# Reading a nanobody interface on a DjlA-type domain, mutant by mutant

The target is a co-chaperone DjlA N-terminal domain-containing protein from a marine metagenome.

Target sequence: MVKNNQNEIDWIDHYGFILVAYAHMTDWYLADSELQVISEKMEFLLSSSNQPYESDQVAQKLIKVISRYESYKKEGDKMEALFKSCTTLNNEPWFDNLASALLLENLAEIAEADRKIEKTEIQFLKNIADVFGVSPPRI

Starting nanobody sequence: EVQLVESGGGQVETGGSLRLSCQASGSILEDLVVAWFRQRPGKEREFVATIGIDGGYTTYGSSVKGRFTISRDNAKSTVYLQMNSLKPEDTAVYYCYAAEGVDDSWGQGTQVTVSS

Backbone model:
């Protein structure tokens, strides 16, 4: 049984926040296809960690991430929170160049999930890659 | 603190319908992301459906997609789960769950029993 402090923000919250914010900020809509991709990526990551989660706990974590994202009312505050999450995640000892490249591939997959890739999605992807010090994937 | 009260559970025959309600108090429903979970006998609790703020998105577990519909009525501070084409496998305690930023709350649960 996995136990965690549901009121604390950890690396999983930051990872999920990056996925949700990236999916939403470009058109102010979070498509069902994007949510499904996000959920699958979070479940895969959590099932592979030293801290496995049950499936209902993955859903709970994602719902809380979405709620925190939506609590930011201004676009500028959402953007600041996005890049703060990127820098915080980048400081995790396990988060190396391979892990960051995988996250960027996950973002690319989210951008392609509804067959609409916006210029802002491409630019955000490049900006996030710059924070991690790696090359962005092509989309 | 958000308080959640479920209602609408009960017994129904296979193929029937029920509508569950989750009434929220202690906060404005418009600020909540709301979900339904269920725990079937002998199983771990599982995700059923969620609805975002202002209904901007809905998502369903694969076993209920196409049969269940989540909706919200902010004026009544209530979220609904319309359950159609019920099967014995849908027998479970259904829990309302809500998140407001980093805070969350669970309802007490309501029993749904689908008879053969």
């Amino acid at each position: 049984m996995v136990k965690n402090n549901q009121n604390e923000i950890d690396w999983i919250d930051h990872y999920g926040f990056i996925l949700v914010a990236y999916a939403h900020m470009t058109d102010w809509y979070l498509a069902d296809s994007e949510l499904q991709v996000i959920s699958e990526k979070m479940e895969f990551l959590l099932s592979s960690s030293n801290q496995p989660y049950e499936s209902d706990q993955v859903a709970q974590k994602l719902i809380k991430v979405i709620s925190r994202y939506e609590s930011y009312k201004k676009e500028g505050d959402k953007m600041e929170a996005l890049f703060k999450s990127c820098t915080t995640l980048n400081n995790e000892p396990w988060f190396d160049n391979l892990a960051s490249a995988l996250l960027l591939e996950n973002l690319a997959e989210i951008a392609e999930a509804d067959r609409k890739i916006e210029k802002t999605e491409i630019q955000f992807l490049k900006n996030i890659a710059d924070v991690f010090g790696v090359s962005p994937p092509r989309i | 603190e958000v308080q959640l009260v479920e209602s609408g559970g009960g017994q129904v025959e296979t193929g029937g319908s029920l509508r569950l309600s989750c009434q929220a108090s202690g906060s404005i429903l418009e600020d909540l992301v709301v979900a339904w979970f269920r725990q079937r006998p002998g199983k771990e609790r599982e995700f059923v459906a969620t609805i975002g703020i202002d209904g901007g998105y809905t998502t369903y577990g694969s076993s209920v997609k196409g049969r269940f519909t989540i909706s919200r009525d902010n004026a009544k501070s209530t979220v609904y789960l319309q359950m159609n084409s019920l099967k014995p496998e849908d027998t479970a305690v259904y829990y309302c769950y809500a998140a407001e930023g980093v805070d969350d709350s669970w309802g007490q649960g309501t029993q749904v029993t689908v008879s053969s």

Both chains are numbered sequentially, without an antibody numbering scheme. Nothing here has been made or assayed, so every structure and binding effect is a prediction.

The site is mostly helical. The target's Ala59, Ile63 and Ile66 offer a nonpolar surface, bordered by Asp56, Gln60, Lys64, Ser67 and Glu70, with Leu30, Asp32 and Leu35 alongside. The nanobody covers it with framework residues and its three binding loops, CDR1, CDR2 and CDR3. Each mutant is built on the current lead, initially the starting design, and compared with it.

## Lysine at 53, serine at 99, leucine at 103

Lysine in place of Ile53, serine in place of Ala99 and leucine in place of Asp103 are together predicted to be harmful. In CDR2, Lys53 gains hydrogen bonds to the target's Ser67, but in CDR3, Ser99 gives up alanine's packing on the target's Ile63. Leu103 finds no steady partner. The new polar contacts may not repay the lost nonpolar one, and the starting design stays.

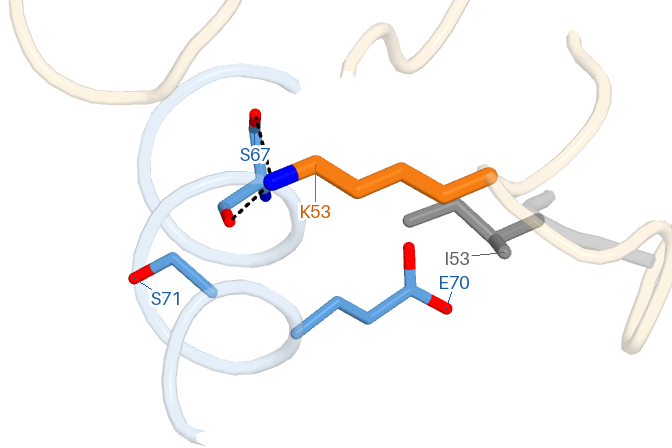
Lysine in place of Ile53 near Ser67, Glu70 and Ser71, with the old side chain gray, the new one orange and target residues blue. Throughout, dashed lines are the polar contacts of just the one model drawn; the text goes by what most predictions agree on, which may be fewer bonds.

## Isoleucine at 35, phenylalanine at 101, serine at 104

With isoleucine in place of Ala35, phenylalanine in place of Gly101 and serine in place of Asp104, predicted affinity is much lower. No reliable binding arrangement emerges. In the current lead, Ala35 of CDR1 grazes the target's Ile63, while Gly101's backbone bonds to target Ser67 and Asp104 forms a salt bridge with target Lys64. Crowding or the missing charge could be responsible.

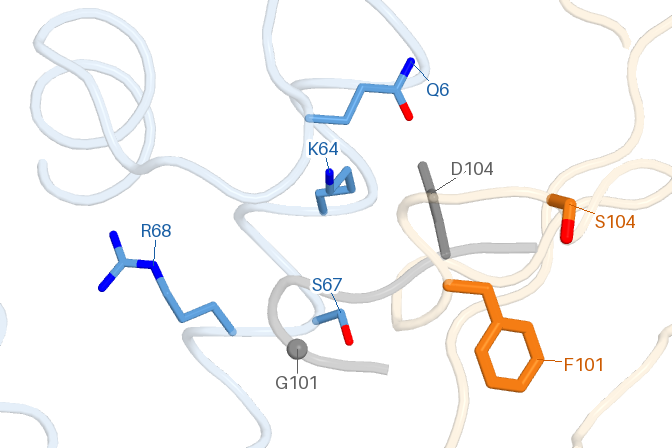
Phenylalanine in place of Gly101 and serine in place of Asp104, overlaid on the earlier pose near target Lys64, Ser67 and Arg68.

## Lysine at 58 and 97, proline at 104

The modelled interaction gets far weaker with lysine in place of both Thr58 and Tyr97 and proline in place of Asp104. Its geometry is uncertain. Thr58 only brushes the target's Asp32, but Tyr97 rests on target Gln60 and Ile63. Adding a positive charge there while removing the partner of target Lys64 plausibly creates repulsion.

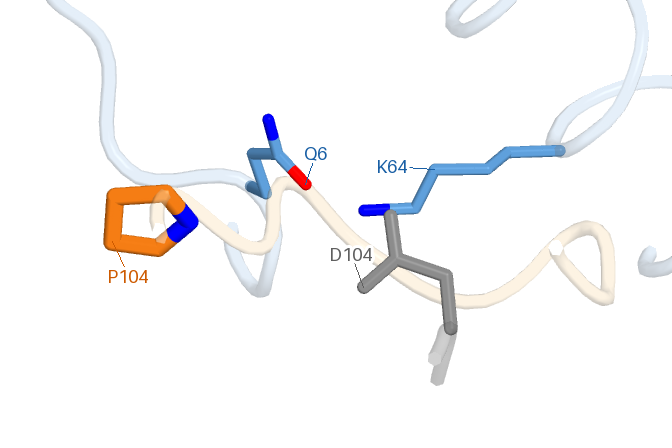
Proline in place of Asp104, overlaid on the earlier pose near target Gln6 and Lys64.

## Proline at 55, glutamine at 102

Proline in place of Gly55 and glutamine in place of Val102 are predicted to boost binding. Gln102 keeps valine's contact with the target's Ile9, reaches Asn7, and exchanges a backbone bond to Lys64 for a hydrogen bond to the Glu8 backbone. Position 55 has no steady contact before or after, though proline may stiffen CDR2. The pair becomes the current lead.

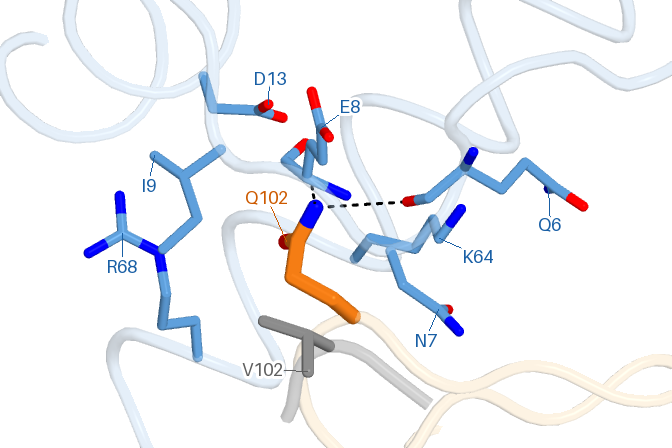
Glutamine in place of Val102 near target Asn7, Glu8, Ile9 and Lys64.

## Histidine at 57, methionine at 99, isoleucine at 101

Histidine in place of Tyr57, methionine in place of Ala99 and isoleucine in place of Gly101 are predicted to be very harmful. The mutant cannot be placed with confidence. In the current lead, Tyr57 lies against the target's Ile66 and Glu70, and the two small CDR3 residues bring their backbones to target Ser67. Enlarging both may disturb that close approach.

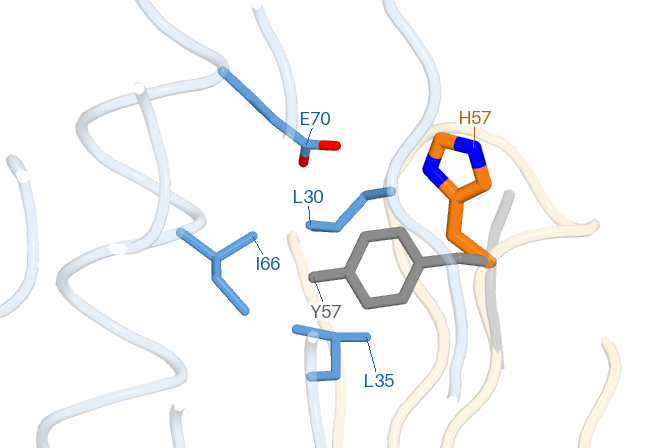
Histidine in place of Tyr57, overlaid on the earlier pose near target Leu30, Leu35, Ile66 and Glu70.

## Serine at 31, valine at 53, tryptophan at 101

Predicted affinity falls steeply with serine in place of Asp31, valine in place of Ile53 and tryptophan in place of Gly101. Ser31 loses a glancing contact with the target's Lys73, and Val53 meets target Glu70 as isoleucine does. Trp101 keeps the bond to target Ser67 and adds packing on Ser71, but neighboring Gln102 stops packing on target Asn7 and Ile9. The large ring may displace the loop.

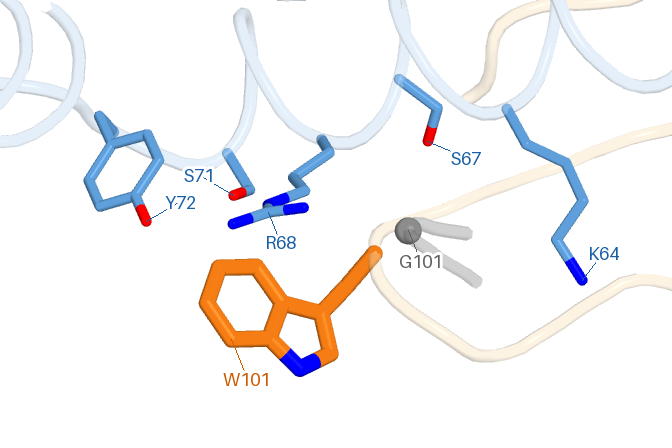
Tryptophan in place of Gly101 near target Ser67, Arg68 and Ser71.

## Glutamine at 50, arginine at 97

Glutamine in place of Thr50 and arginine in place of Tyr97 are expected to diminish binding greatly. No dependable complex results. Both original residues face the target's Ile63, threonine lightly and tyrosine closely. Long polar side chains probably suit that surface poorly, and arginine also brings positive charge toward target Lys64.

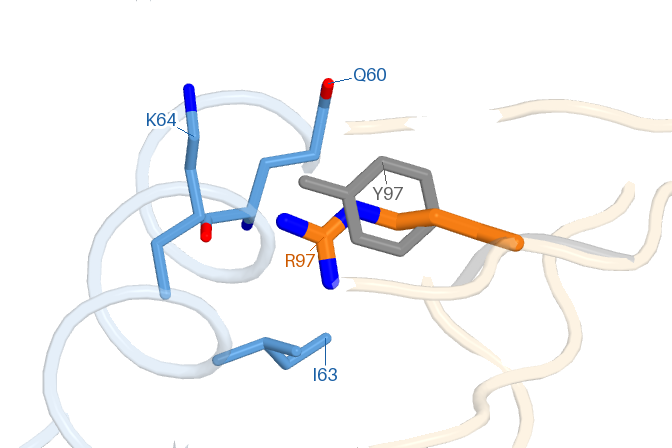
Arginine in place of Tyr97, overlaid on the earlier pose near target Gln60, Ile63 and Lys64.

## Asparagine at 101 and 104

Asparagine in place of both Gly101 and Asp104 makes the modelled interaction much weaker. The binding mode is unresolved. Asn104 resembles aspartate in shape but cannot form its salt bridge with the target's Lys64, and Asn101 adds a side chain where the backbone meets target Ser67. Either could matter.

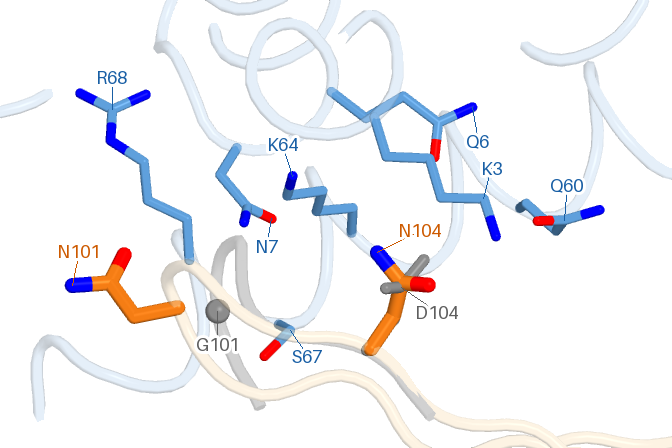
Asparagine in place of Gly101 and Asp104 near target Lys64, Ser67 and Arg68.

## Arginine at 53, leucine at 100 and 102

For arginine in place of Ile53 and leucine in place of both Glu100 and Gln102, predicted affinity is far lower. Arg53 still meets the target's Glu70 but sits near the like charge of Lys73. Leu102 retains target Ile9 while losing Asn7 and the Glu8 hydrogen bond, and position 100 still only skims target Ser67. Repulsion and the lost bond are both plausible costs.

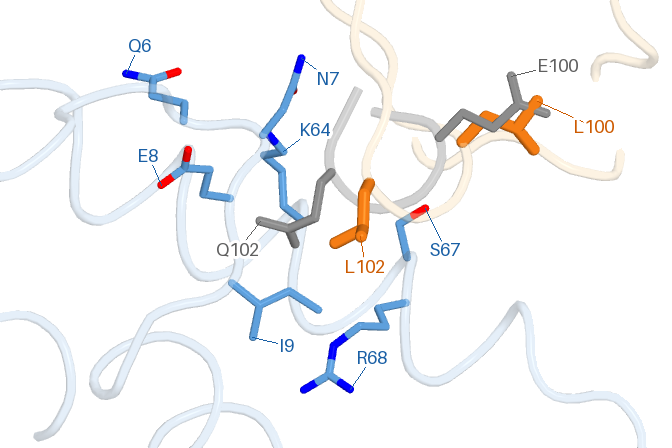
Leucine in place of Glu100 and Gln102 near target Asn7, Glu8, Ile9 and Ser67.

## Methionine at 33, isoleucine at 50

Methionine in place of Val33 and isoleucine in place of Thr50 are predicted to do serious harm. Where the mutant would sit is unclear. Val33 already fits against the target's Ile63, Ile66 and Ser67, with Thr50 just reaching Ile63. Both replacements are nonpolar, which suggests a problem of size or shape.

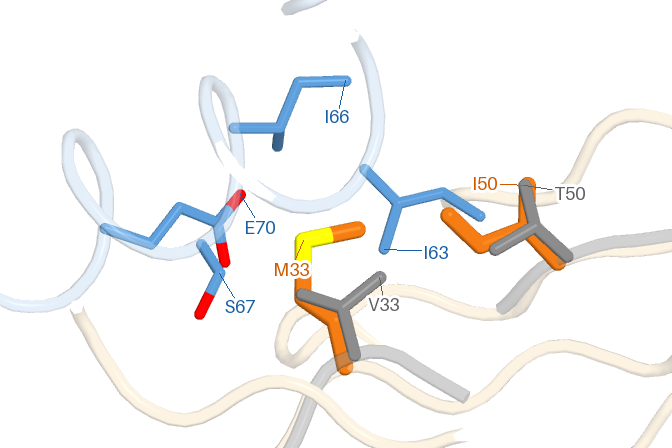
Methionine in place of Val33 and isoleucine in place of Thr50 near target Ile63, Ile66, Ser67 and Glu70.

## Methionine at 53, arginine at 56

The modelled interaction gets stronger with methionine in place of Ile53 and arginine in place of Gly56. Met53 preserves the packing and backbone bond to the target's Glu70, and Arg56 reaches target Tyr29, where glycine has no steady contact. Nearby, the nanobody's Asp54 gains a backbone bond to Glu70, while its Tyr57 engages Tyr29 and the backbone of target Trp28. CDR2 appears to settle more closely, and both mutations are carried forward.

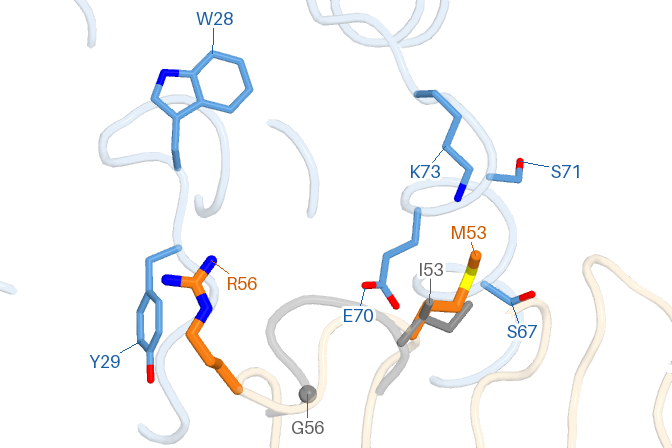
Methionine in place of Ile53 and arginine in place of Gly56 near target Trp28, Tyr29 and Glu70.

## Isoleucine at 57, phenylalanine at 59, valine at 99

Isoleucine in place of Tyr57, phenylalanine in place of Thr59 and valine in place of Ala99 are predicted to be helpful. Ile57 keeps the target's Leu30 and Glu70 but releases His24, Trp28 and Tyr29. Phe59 trades threonine's hydrogen bonds to target Asp32 and Gln36 for packing across Leu35, Gln36, Ser39 and Leu62. Val99 stays on target Ile63 and Lys64 and packs on Ser67 instead of bonding to it.

Better nonpolar fit seems to outweigh the lost hydrogen bonds, although no mutation is tested alone. All three enter the current lead.

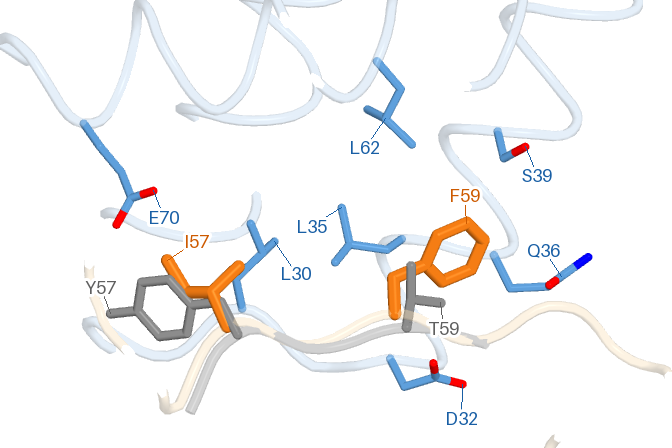
Isoleucine in place of Tyr57 and phenylalanine in place of Thr59 near target Leu30, Leu35, Gln36, Ser39 and Leu62.

## Arginine at 52, serine at 56, valine at 97

Arginine in place of Gly52, serine in place of Arg56 and valine in place of Tyr97 sharply lower predicted affinity. No trustworthy pose is found. In the current lead, Gly52 grazes the target's Glu70, Arg56 now only brushes target Tyr29 and Leu30, and Tyr97 covers target Gln60 and Ile63. Arginine may lack room at 52, but the cause is not isolated.

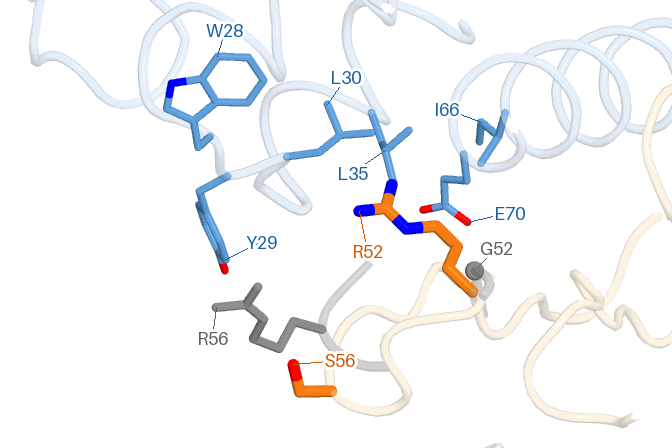
Arginine in place of Gly52 and serine in place of Arg56 near target Tyr29, Leu30, Ile66 and Glu70.

## Asparagine at 97, threonine at 101

Asparagine in place of Tyr97 and threonine in place of Gly101 are predicted to be harmless, with no clear gain. Asn97 retains only a light touch on the target's Ile63, while Thr101 restores a backbone bond to target Ser67 that has faded in the current lead. The nanobody's Val33 leaves Ile63, Trp106 leaves target Gln60, and Asp104 loses its salt bridge. The contacts do not explain why this costs so little, and the current lead stands.

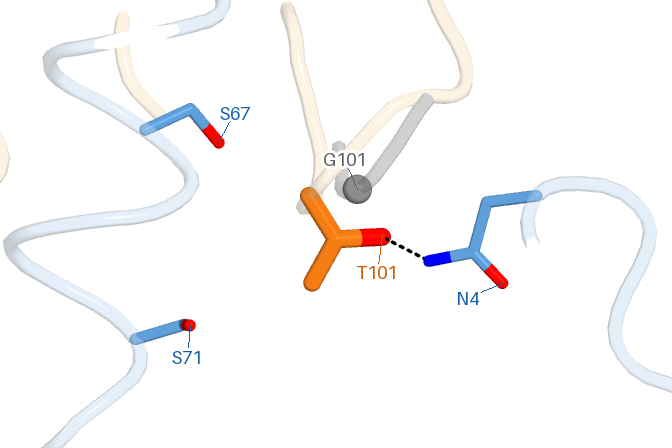
Threonine in place of Gly101 near target Asn4, Ser67 and Ser71.

## Asparagine at 56, isoleucine at 99

Predicted affinity hardly moves with asparagine in place of Arg56 and isoleucine in place of Val99. Asn56 remains marginal beside the target's Leu30, and Ile99 matches valine's packing on target Ile63, Lys64 and Ser67. A few neighboring contacts slip, including the nanobody's Ala35 on Ile63. The extra carbon seems tolerated, but neither mutation is kept.

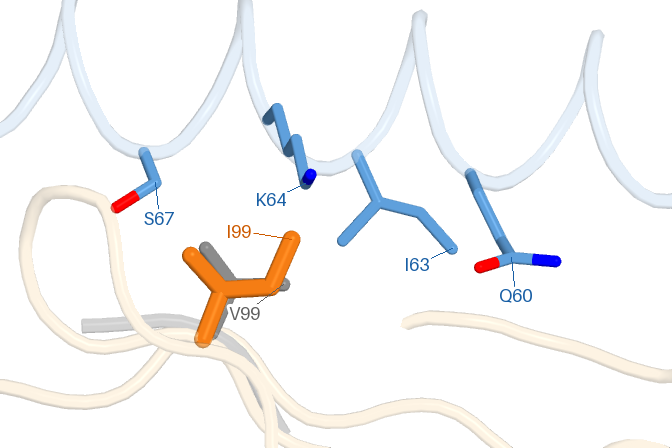
Isoleucine in place of Val99 near target Gln60, Ile63, Lys64 and Ser67.

## Threonine at 35, glutamate at 97, tryptophan at 99

Threonine in place of Ala35, glutamate in place of Tyr97 and tryptophan in place of Val99 are predicted to diminish binding severely. The pose is unreliable. All three original residues pack on the target's Ile63, so added polarity, charge and bulk probably spoil a shared nonpolar seat.

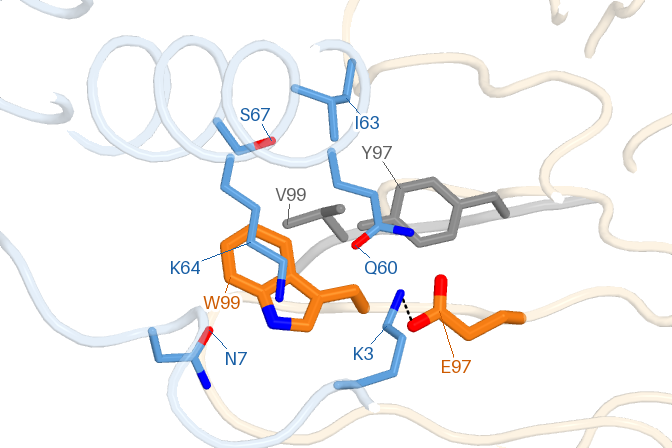
Glutamate in place of Tyr97 and tryptophan in place of Val99 near target Gln60, Ile63, Lys64 and Ser67.

## Arginine at 58, threonine at 101

With arginine in place of Thr58 and threonine in place of Gly101, the modelled interaction is essentially unchanged. Arg58, like threonine, only skirts the target's Asp32 and Leu35, forming no salt bridge. Thr101 again bonds through its backbone to target Ser67, without evident benefit. The current lead is retained.

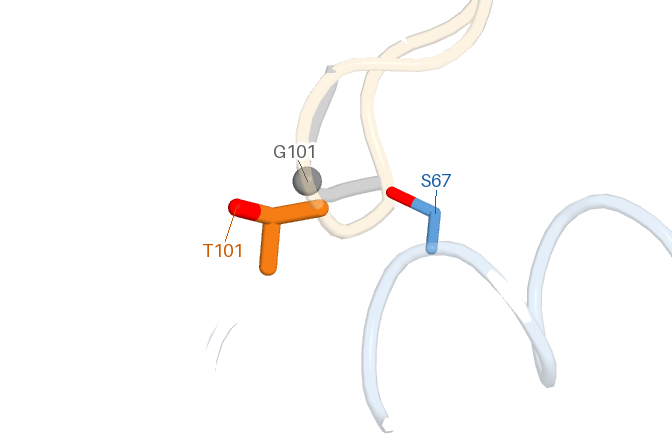
Threonine in place of Gly101 beside target Ser67.

## Tryptophan at 35, glycine at 99

Tryptophan in place of Ala35 and glycine in place of Val99 leave predicted affinity much lower. No convincing arrangement is obtained. Tryptophan probably overfills the space where alanine meets the target's Ile63, while glycine removes the side chain that covers target Ile63, Lys64 and Ser67.

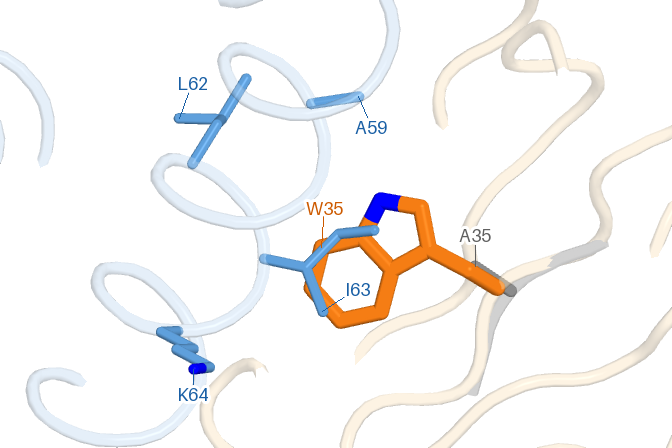
Tryptophan in place of Ala35, overlaid on the earlier pose near target Ala59, Leu62, Ile63 and Lys64.

## The resulting design

The best design overall carries Met53, Pro55, Arg56, Ile57, Phe59, Val99 and Gln102. Its predicted affinity is far higher than that of the starting nanobody, and its interface is modelled with confidence.

Final sequence: EVQLVESGGGQVETGGSLRLSCQASGSILEDLVVAWFRQRPGKEREFVATIGMDPRITFYGSSVKGRFTISRDNAKSTVYLQMNSLKPEDTAVYYCYAVEGQDDSWGQGTQVTVSS

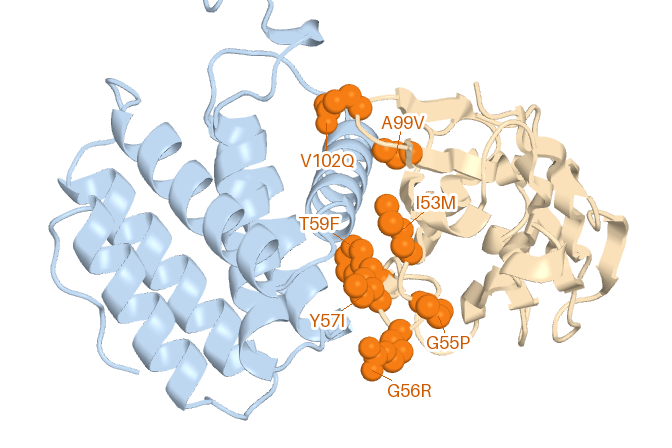
The whole final complex, with the target pale blue, the nanobody pale orange and the side chains that differ from the start as orange spheres.

## What this target wants

The predictions favor a close, largely nonpolar fit around the target's Ile63, supplied by the nanobody's Val33, Ala35, Phe37, Phe47, Thr50, Tyr97 and Val99. They favor keeping 33, 35 and 50 compact, with valine or isoleucine at 99. Position 97 tolerates asparagine in one mutant, whereas every mutant with a charge there is predicted to bind far more weakly.

In CDR2, the favored combination is methionine at 53 against the target's Glu70, isoleucine at 57 against Leu30, and phenylalanine at 59 over Leu35 and Leu62. Positions 56 and 58 look more permissive. Glutamine at 102 belongs to a predicted gain, though its contacts are not prominent in the final model.

At the rim, the favored design pairs the nanobody's Arg45, Lys65 and Asp104 with the target's Asp56, Asp32 and Lys64, respectively. Every mutant replacing Asp104 fares badly, although another loses that salt bridge at no clear predicted cost. The predictions also argue against positive charge at 53, large side chains at 35, 52 and 99, and anything bulkier than threonine at 101. Because every mutant combines changes, these preferences are inferences from combinations.